# A nanobody against an aromatic site bordered by acids

The site on the UPF0225 protein Asuc_0343 of Actinobacillus succinogenes poses a mixed chemical problem. Its helices and strands present aromatic and aliphatic side chains among carboxylates, so a binder must cover nonpolar surface while leaving charged groups with water or a polar partner. All structures and outcomes here are computed rather than measured, with binding judged from the modelled interface.

Target sequence: MTALCPCQSGLDYADCCEPFHSFKTCPQTAEQLMRSRYCAYVLKNIDYVIQTTVPGQQAQLDKTLLQDWANDTSWTGLQIVRHQPAVSKIHSKVEFNAFFKVNDEKQTHNENSLFVKIDGRWYFVDSTVELPNQKHPCLCGSGKKFKHCCGAYL

Starting nanobody: QLQLVESGGGLVQAGGSLRLSCTASGSTVAMGWFRQGPGKEREFVAYINVLSGNTYYADSVKGRFTISRDNAKNTLYLQMNSLKSEDTAVYYCAAAQNPLGGILVWGKGTRVTVSS

Modelled complex:
Amino acid sequence: MTALCPCQSGLDYADCCEPFHSFKTCPQTAEQLMRSRYCAYVLKNIDYVIQTTVPGQQAQLDKTLLQDWANDTSWTGLQIVRHQPAVSKIHSKVEFNAFFKVNDEKQTHNENSLFVKIDGRWYFVDSTVELPNQKHPCLCGSGKKFKHCCGAYL
Amino acid sequence: QLQLVESGGGLVQAGGSLRLSCTASGSTVAMGWFRQGPGKEREFVAYINVLSGNTYYADSVKGRFTISRDNAKNTLYLQMNSLKSEDTAVYYCAAAQNPLGGILVWGKGTRVTVSS
């Protein structure tokens, strides 16, 4: 029995996010990645959330707190507001609203997220935490200065 | 960038109490306390979900420590009672801002010393 994908694509999970979560295939667009990460939060698949965060930030993730947060949160929907698939050759932006409930009160999280493509795979860049100095190498491993790479789009 | 400022550390006799405070410069979805004792790795102490109010504690502090938050002042508290020498550590406030992220922002810490 196949249930609809929590990512709100309208497809069954088996035909939408499951291949990504099982690492059988990888998202081909930043929007697919963003939907699959939202879906991972709904399903409490923290390993996927960690592995799809830009590698330079993965060591800063606390798996236990991510798991606790996922367990405390009732996600109720996702709305893609805007997808800018190519703000550069390797950068994309996706603006979305993620809906959730806490103590039966509806909450909305709006974010215009940056995604970067590294060796053919899309990754989320978390801009809420300490970022490299503008002249230092970018967190994506491109070898460019941060201000001329991911930093230009944050 | 979120800034976290801890206060309230000090020297206290075993069996005594202290209250730590942490003020956040912006909104958070989760806040907590961690500590690092001499020669030890940083360890979890307590955590609060800012929106639900749900709290979580390390086994070593259950029944002795209470985490709470003043929403109006954007301030996190740790009430530490029945202090033991093992509680001697630098205490760090930590917070998350992104409900779909999970990377913690850290304060600079406040020292607590429990003398026997």

Numbering runs sequentially along each chain and follows no antibody scheme.

## The long loop and its neighbours

Changing V to L at position 105 leaves predicted binding about level with the running best, here the starting design. Valine only grazes target T128 and V129, and leucine likewise skims V129 and E130. New contacts from binder Q1 bring no evident advantage, so valine stays.

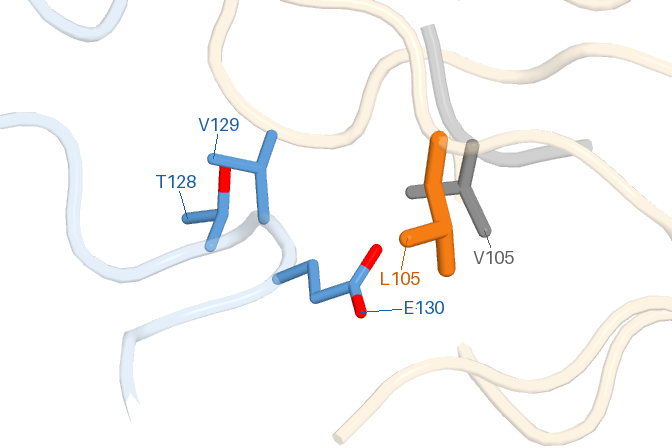
V to L at position 105, with the old side chain gray, the new one orange, and target T128, V129 and E130 blue. Throughout, dashed lines are the polar contacts of just the one model drawn; the discussion ignores those that don't recur across predictions.

For L to F at position 51, we would expect binding to be probably weaker than the running best's. The ring keeps leucine's contacts with target F100 and V102 and adds W69, but binder N49 loses its hydrogen bond to target D72, which may offset the added packing. Leucine stays.

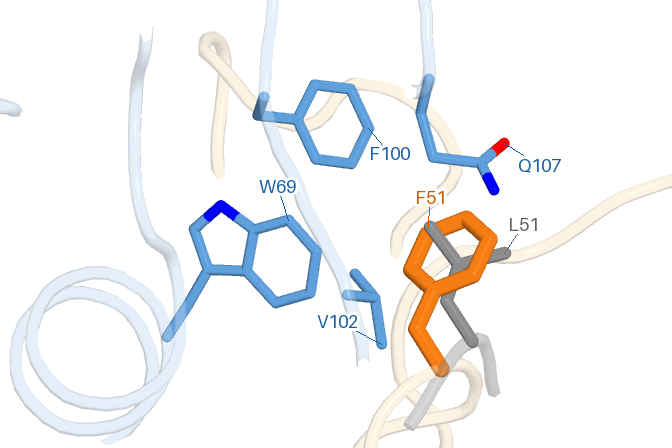
L to F at position 51, beside target W69, F100 and V102.

The P to S variant at position 99 is predicted to be a weaker binder. Proline rests against target W69, W75 and H109, with a backbone hydrogen bond to W69. Serine yields no reliable model, perhaps because the loop needs proline's rigid, nonpolar ring, which is retained.

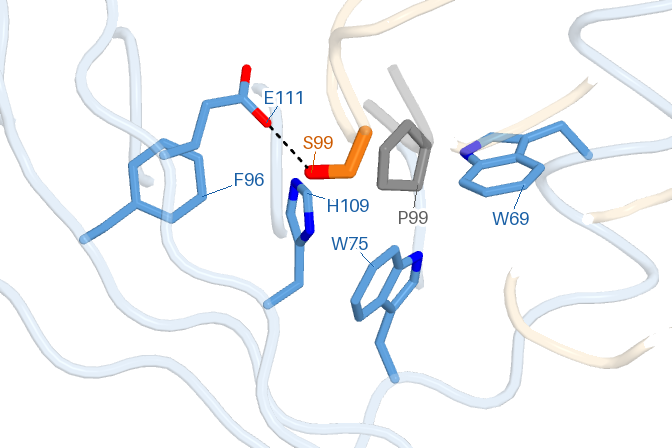
P to S at position 99, near target W69, W75 and H109.

After G to A at position 101, modelled affinity is about unchanged. The backbone hydrogen bond to target Y41 persists, and alanine reaches target F124. The methyl group seems tolerated in this loop, but it is not carried forward.

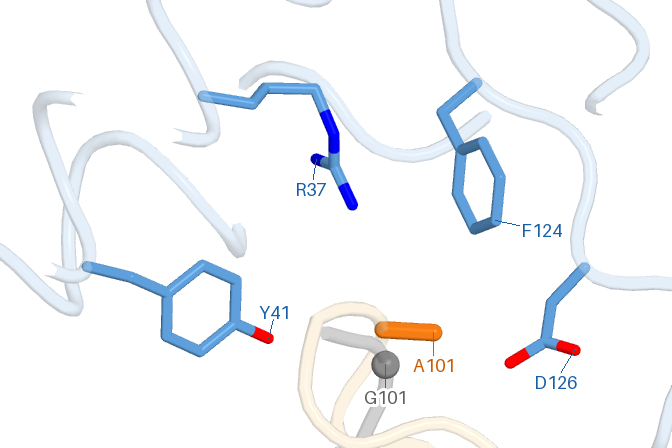
G to A at position 101, near target Y41 and F124.

## The acidic helix and the adjoining surface

For Y to R at position 47, the prediction is a gain of affinity. Arginine keeps tyrosine's contact with target L65 and adds salt bridges to D62 and D68. A hydrocarbon stem with a positive tip plausibly suits a leucine flanked by acids. This variant becomes the running best.

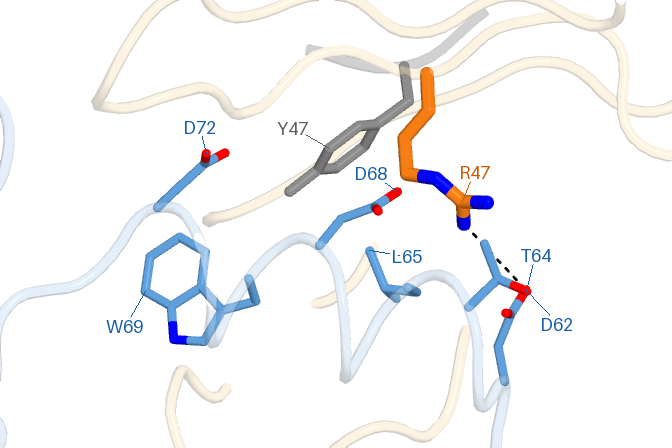
Y to R at position 47, facing target D62, L65 and D68.

Combining R to W at position 47 with I to Y at position 103 makes predicted binding far worse. The changes remove the salt-bridging arginine and an isoleucine lying against target Q57, Q60, L61, D126 and V129. Neither new ring can be placed reliably, blame cannot be divided, and both are dropped.

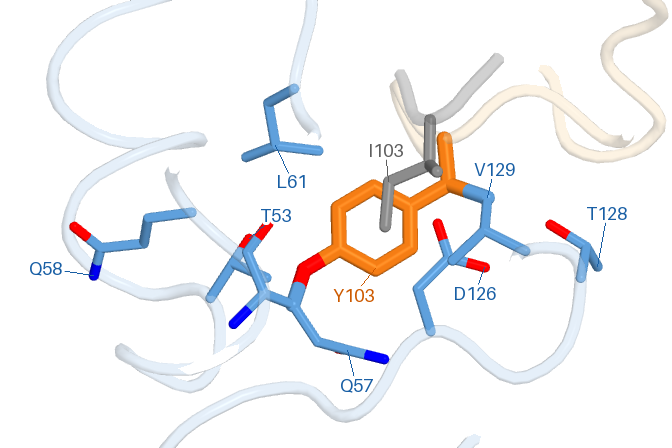
I to Y at position 103, among target Q57, L61, D126 and V129.

With G to R at position 102, we would expect far weaker binding. Glycine's backbone forms a hydrogen bond with that of target D62, whereas arginine gives no dependable structure. A long, charged side chain may be hard to accommodate here, and the change is discarded.

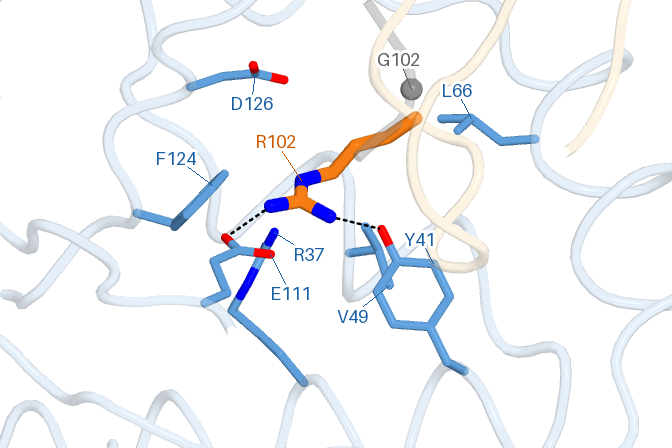
G to R at position 102, near target R37, Y41, L66 and F124.

The I to A variant at position 103 is modelled as roughly equivalent to the running best. Alanine gives up target Q57, Q60 and L61, keeps D126 and V129, and gains a backbone hydrogen bond to D126. Isoleucine's bulk therefore appears dispensable, although the running best is unchanged.

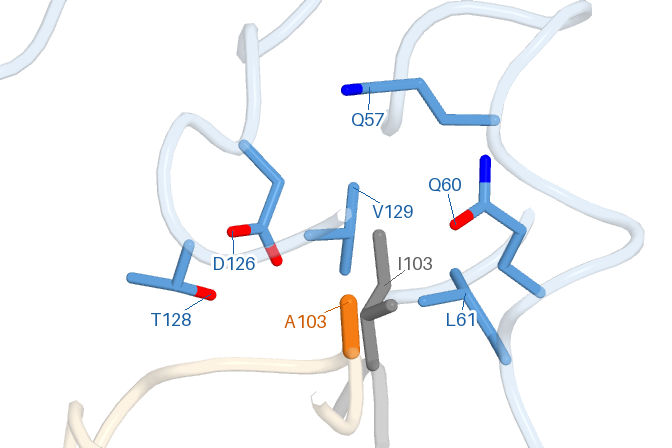
I to A at position 103, among target Q60, L61, D126 and V129.

After G to F at position 102 together with I to G at position 103, the binder shows a large predicted gain in affinity. Binder F102 trades the backbone bond to target D62 for packing against L65, L66 and W69. Binder G103 sheds isoleucine's packing and hydrogen-bonds to target D126 through its backbone. Glycine may let the loop seat the ring on this nonpolar helix face, but the gain belongs to the pair, and both are carried forward.

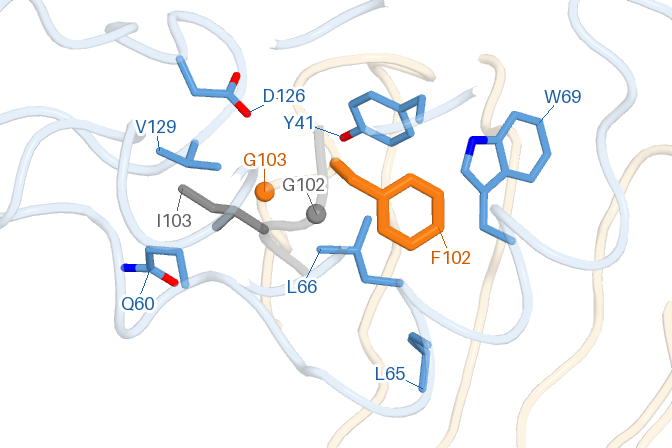
G to F at position 102 and I to G at position 103, with target L65, L66, W69 and D126.

## The aromatic cluster

For L to V at position 100, the prediction is a large loss of affinity. Both residues touch target Y41, W75 and F96 and make backbone hydrogen bonds to R37 and Y41, so these contacts do not explain it. The shorter valine may fill the space less well, and binder F34 and R47 also lose contact with target L65. Leucine stays.

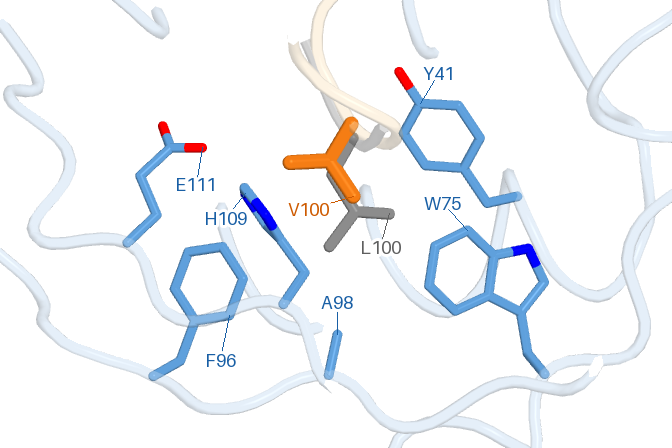
L to V at position 100, among target Y41, W75 and F96.

Changing G to A at position 101, now beside binder F102 and G103, makes predicted binding worse. Glycine only brushes the target, while alanine meets target F124 and bonds to Y41 through its backbone. However, binder L51 loses target W69, and binder N54 its hydrogen bond to target D72. The remodelled loop may have less room for a methyl group, so glycine remains.

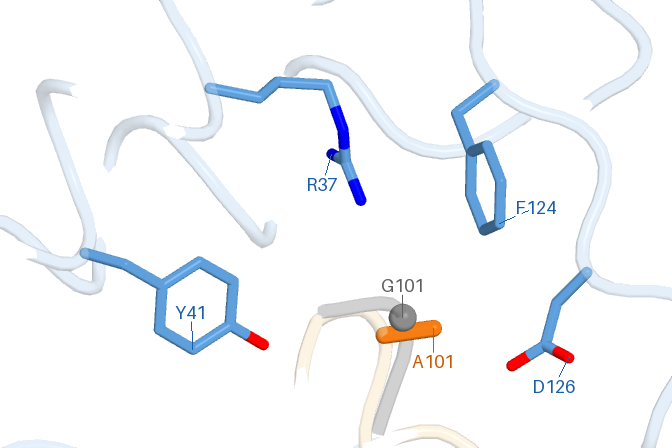
G to A at position 101, with target R37, Y41, F124 and D126.

For P to D at position 99, we would expect far weaker binding. Proline lies against target W69, F100 and H109, and aspartate, like serine, gives no trustworthy arrangement. Losing the ring and bringing a charge to aromatic surface may both be costly. Proline is kept.

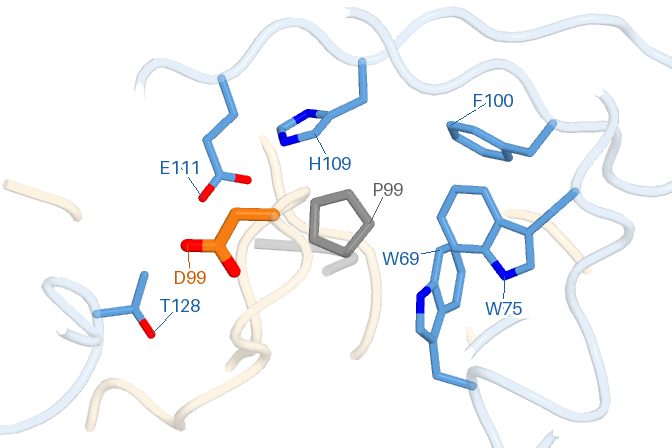
P to D at position 99, near target W69, F100, H109 and E111.

The F to N variant at position 102 is predicted to be a far weaker binder. Asparagine leaves target L65, L66 and W69, instead hydrogen-bonding to R37 and Y41 and touching F124. These polar bonds apparently cannot replace the burial of phenylalanine, which stays.

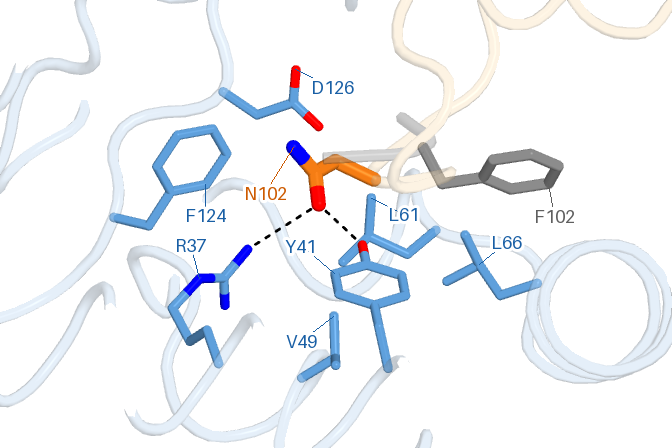
F to N at position 102, near target R37, Y41, L66 and F124.

After L to M at position 100, computed affinity falls sharply. Methionine retains target Y41, W75 and F96 and adds H109, but loses the backbone bond to R37. Taken with the valine result, this suggests that leucine's shape matters beyond its hydrophobicity, and it is retained.

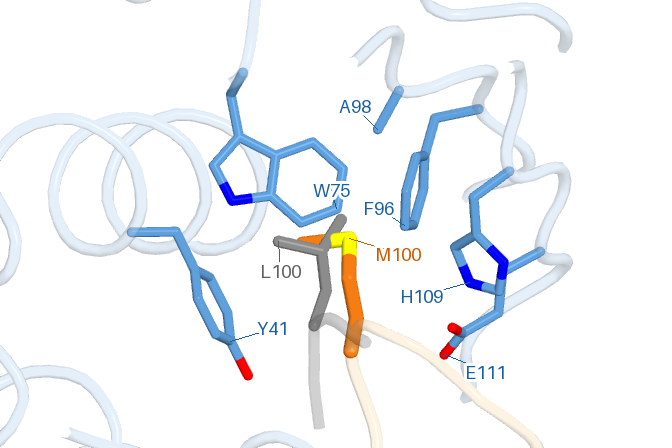
L to M at position 100, among target Y41, W75, F96 and H109.

## The flanks of the site

For S to H at position 52, the prediction is a large loss of affinity. Serine takes part in a backbone hydrogen bond with target N103, while histidine leaves the binder's placement uncertain. The larger ring may crowd this edge, and the change is dropped.

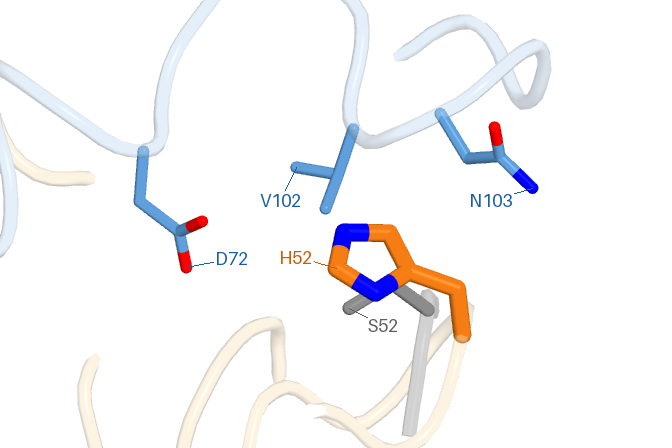
S to H at position 52, with the old binder laid onto the new pose, near target D72, V102 and N103.

Changing L to N at position 104 makes modelled binding worse. Leucine contacts target Q60 and L65 and pairs backbones with Q60, whereas asparagine turns to D62. New polar contacts, including some from binder R47, seem not to repay the lost packing, so leucine stays.

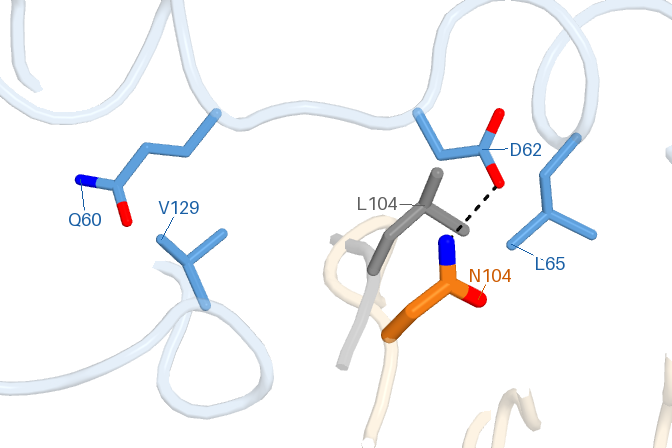
L to N at position 104, beside target Q60, D62 and L65.

With R to Y at position 47, we would expect stronger binding than the running best's. Tyrosine keeps target L65 but gives up the D68 salt bridge, while binder Y56 gains packing against target D72. Arginine's bridge to target D62 is already absent with the remodelled loop, which may explain why the earlier preference reverses. Tyrosine is carried forward.

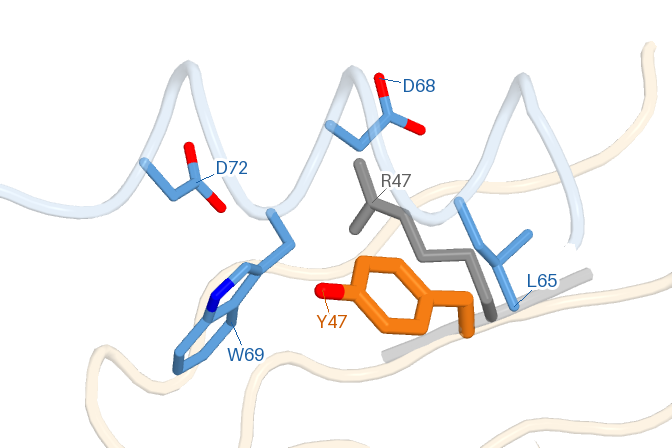
R to Y at position 47, facing target L65, D68 and D72.

The N to Y variant at position 54 is predicted to bind about as well as the running best. Tyrosine still touches target D72, but the hydrogen bonds to it from binder N54 and Y56 disappear. They may contribute little overall, and asparagine stays.

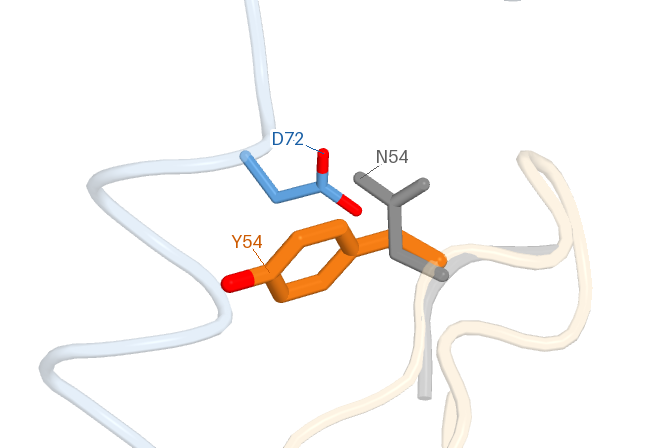
N to Y at position 54, beside target D72.

## The interface as a whole

The best design differs from the start only by G to F at position 102 and I to G at position 103, and it is predicted to bind far better, with a confidently modelled interface.

Final sequence: QLQLVESGGGLVQAGGSLRLSCTASGSTVAMGWFRQGPGKEREFVAYINVLSGNTYYADSVKGRFTISRDNAKNTLYLQMNSLKSEDTAVYYCAAAQNPLGFGLVWGKGTRVTVSS

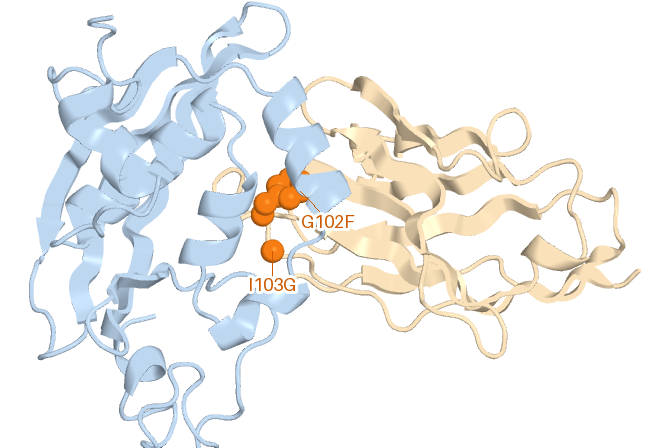
The final complex, with the target pale blue, the binder pale orange, and side chains that differ from the start as orange spheres.

The predictions favor a long loop that presents closely fitted nonpolar side chains: binder P99 against target W69, W75 and H109, binder L100 against target Y41, W75 and F96, and binder F102 against target L65, L66 and W69. Glycines at binder positions 101 and 103 suit this arrangement, with the loop's backbone supplying hydrogen bonds.

Around the loop, they favor binder L104 and Y47 over target L65, and the small serine at binder position 52. Arginine at position 47 is preferred only with the original loop, so a helpful change deserves retesting once the interface shifts. Binder positions 54 and 105 tolerate the substitutions tried.

The predictions argue against polar replacements at binder positions 99, 102 and 104, a reshaped side chain at 100, and added bulk at 52 and probably 51. On this target, extra hydrogen bonds appear to be a poor exchange for well-fitted nonpolar packing.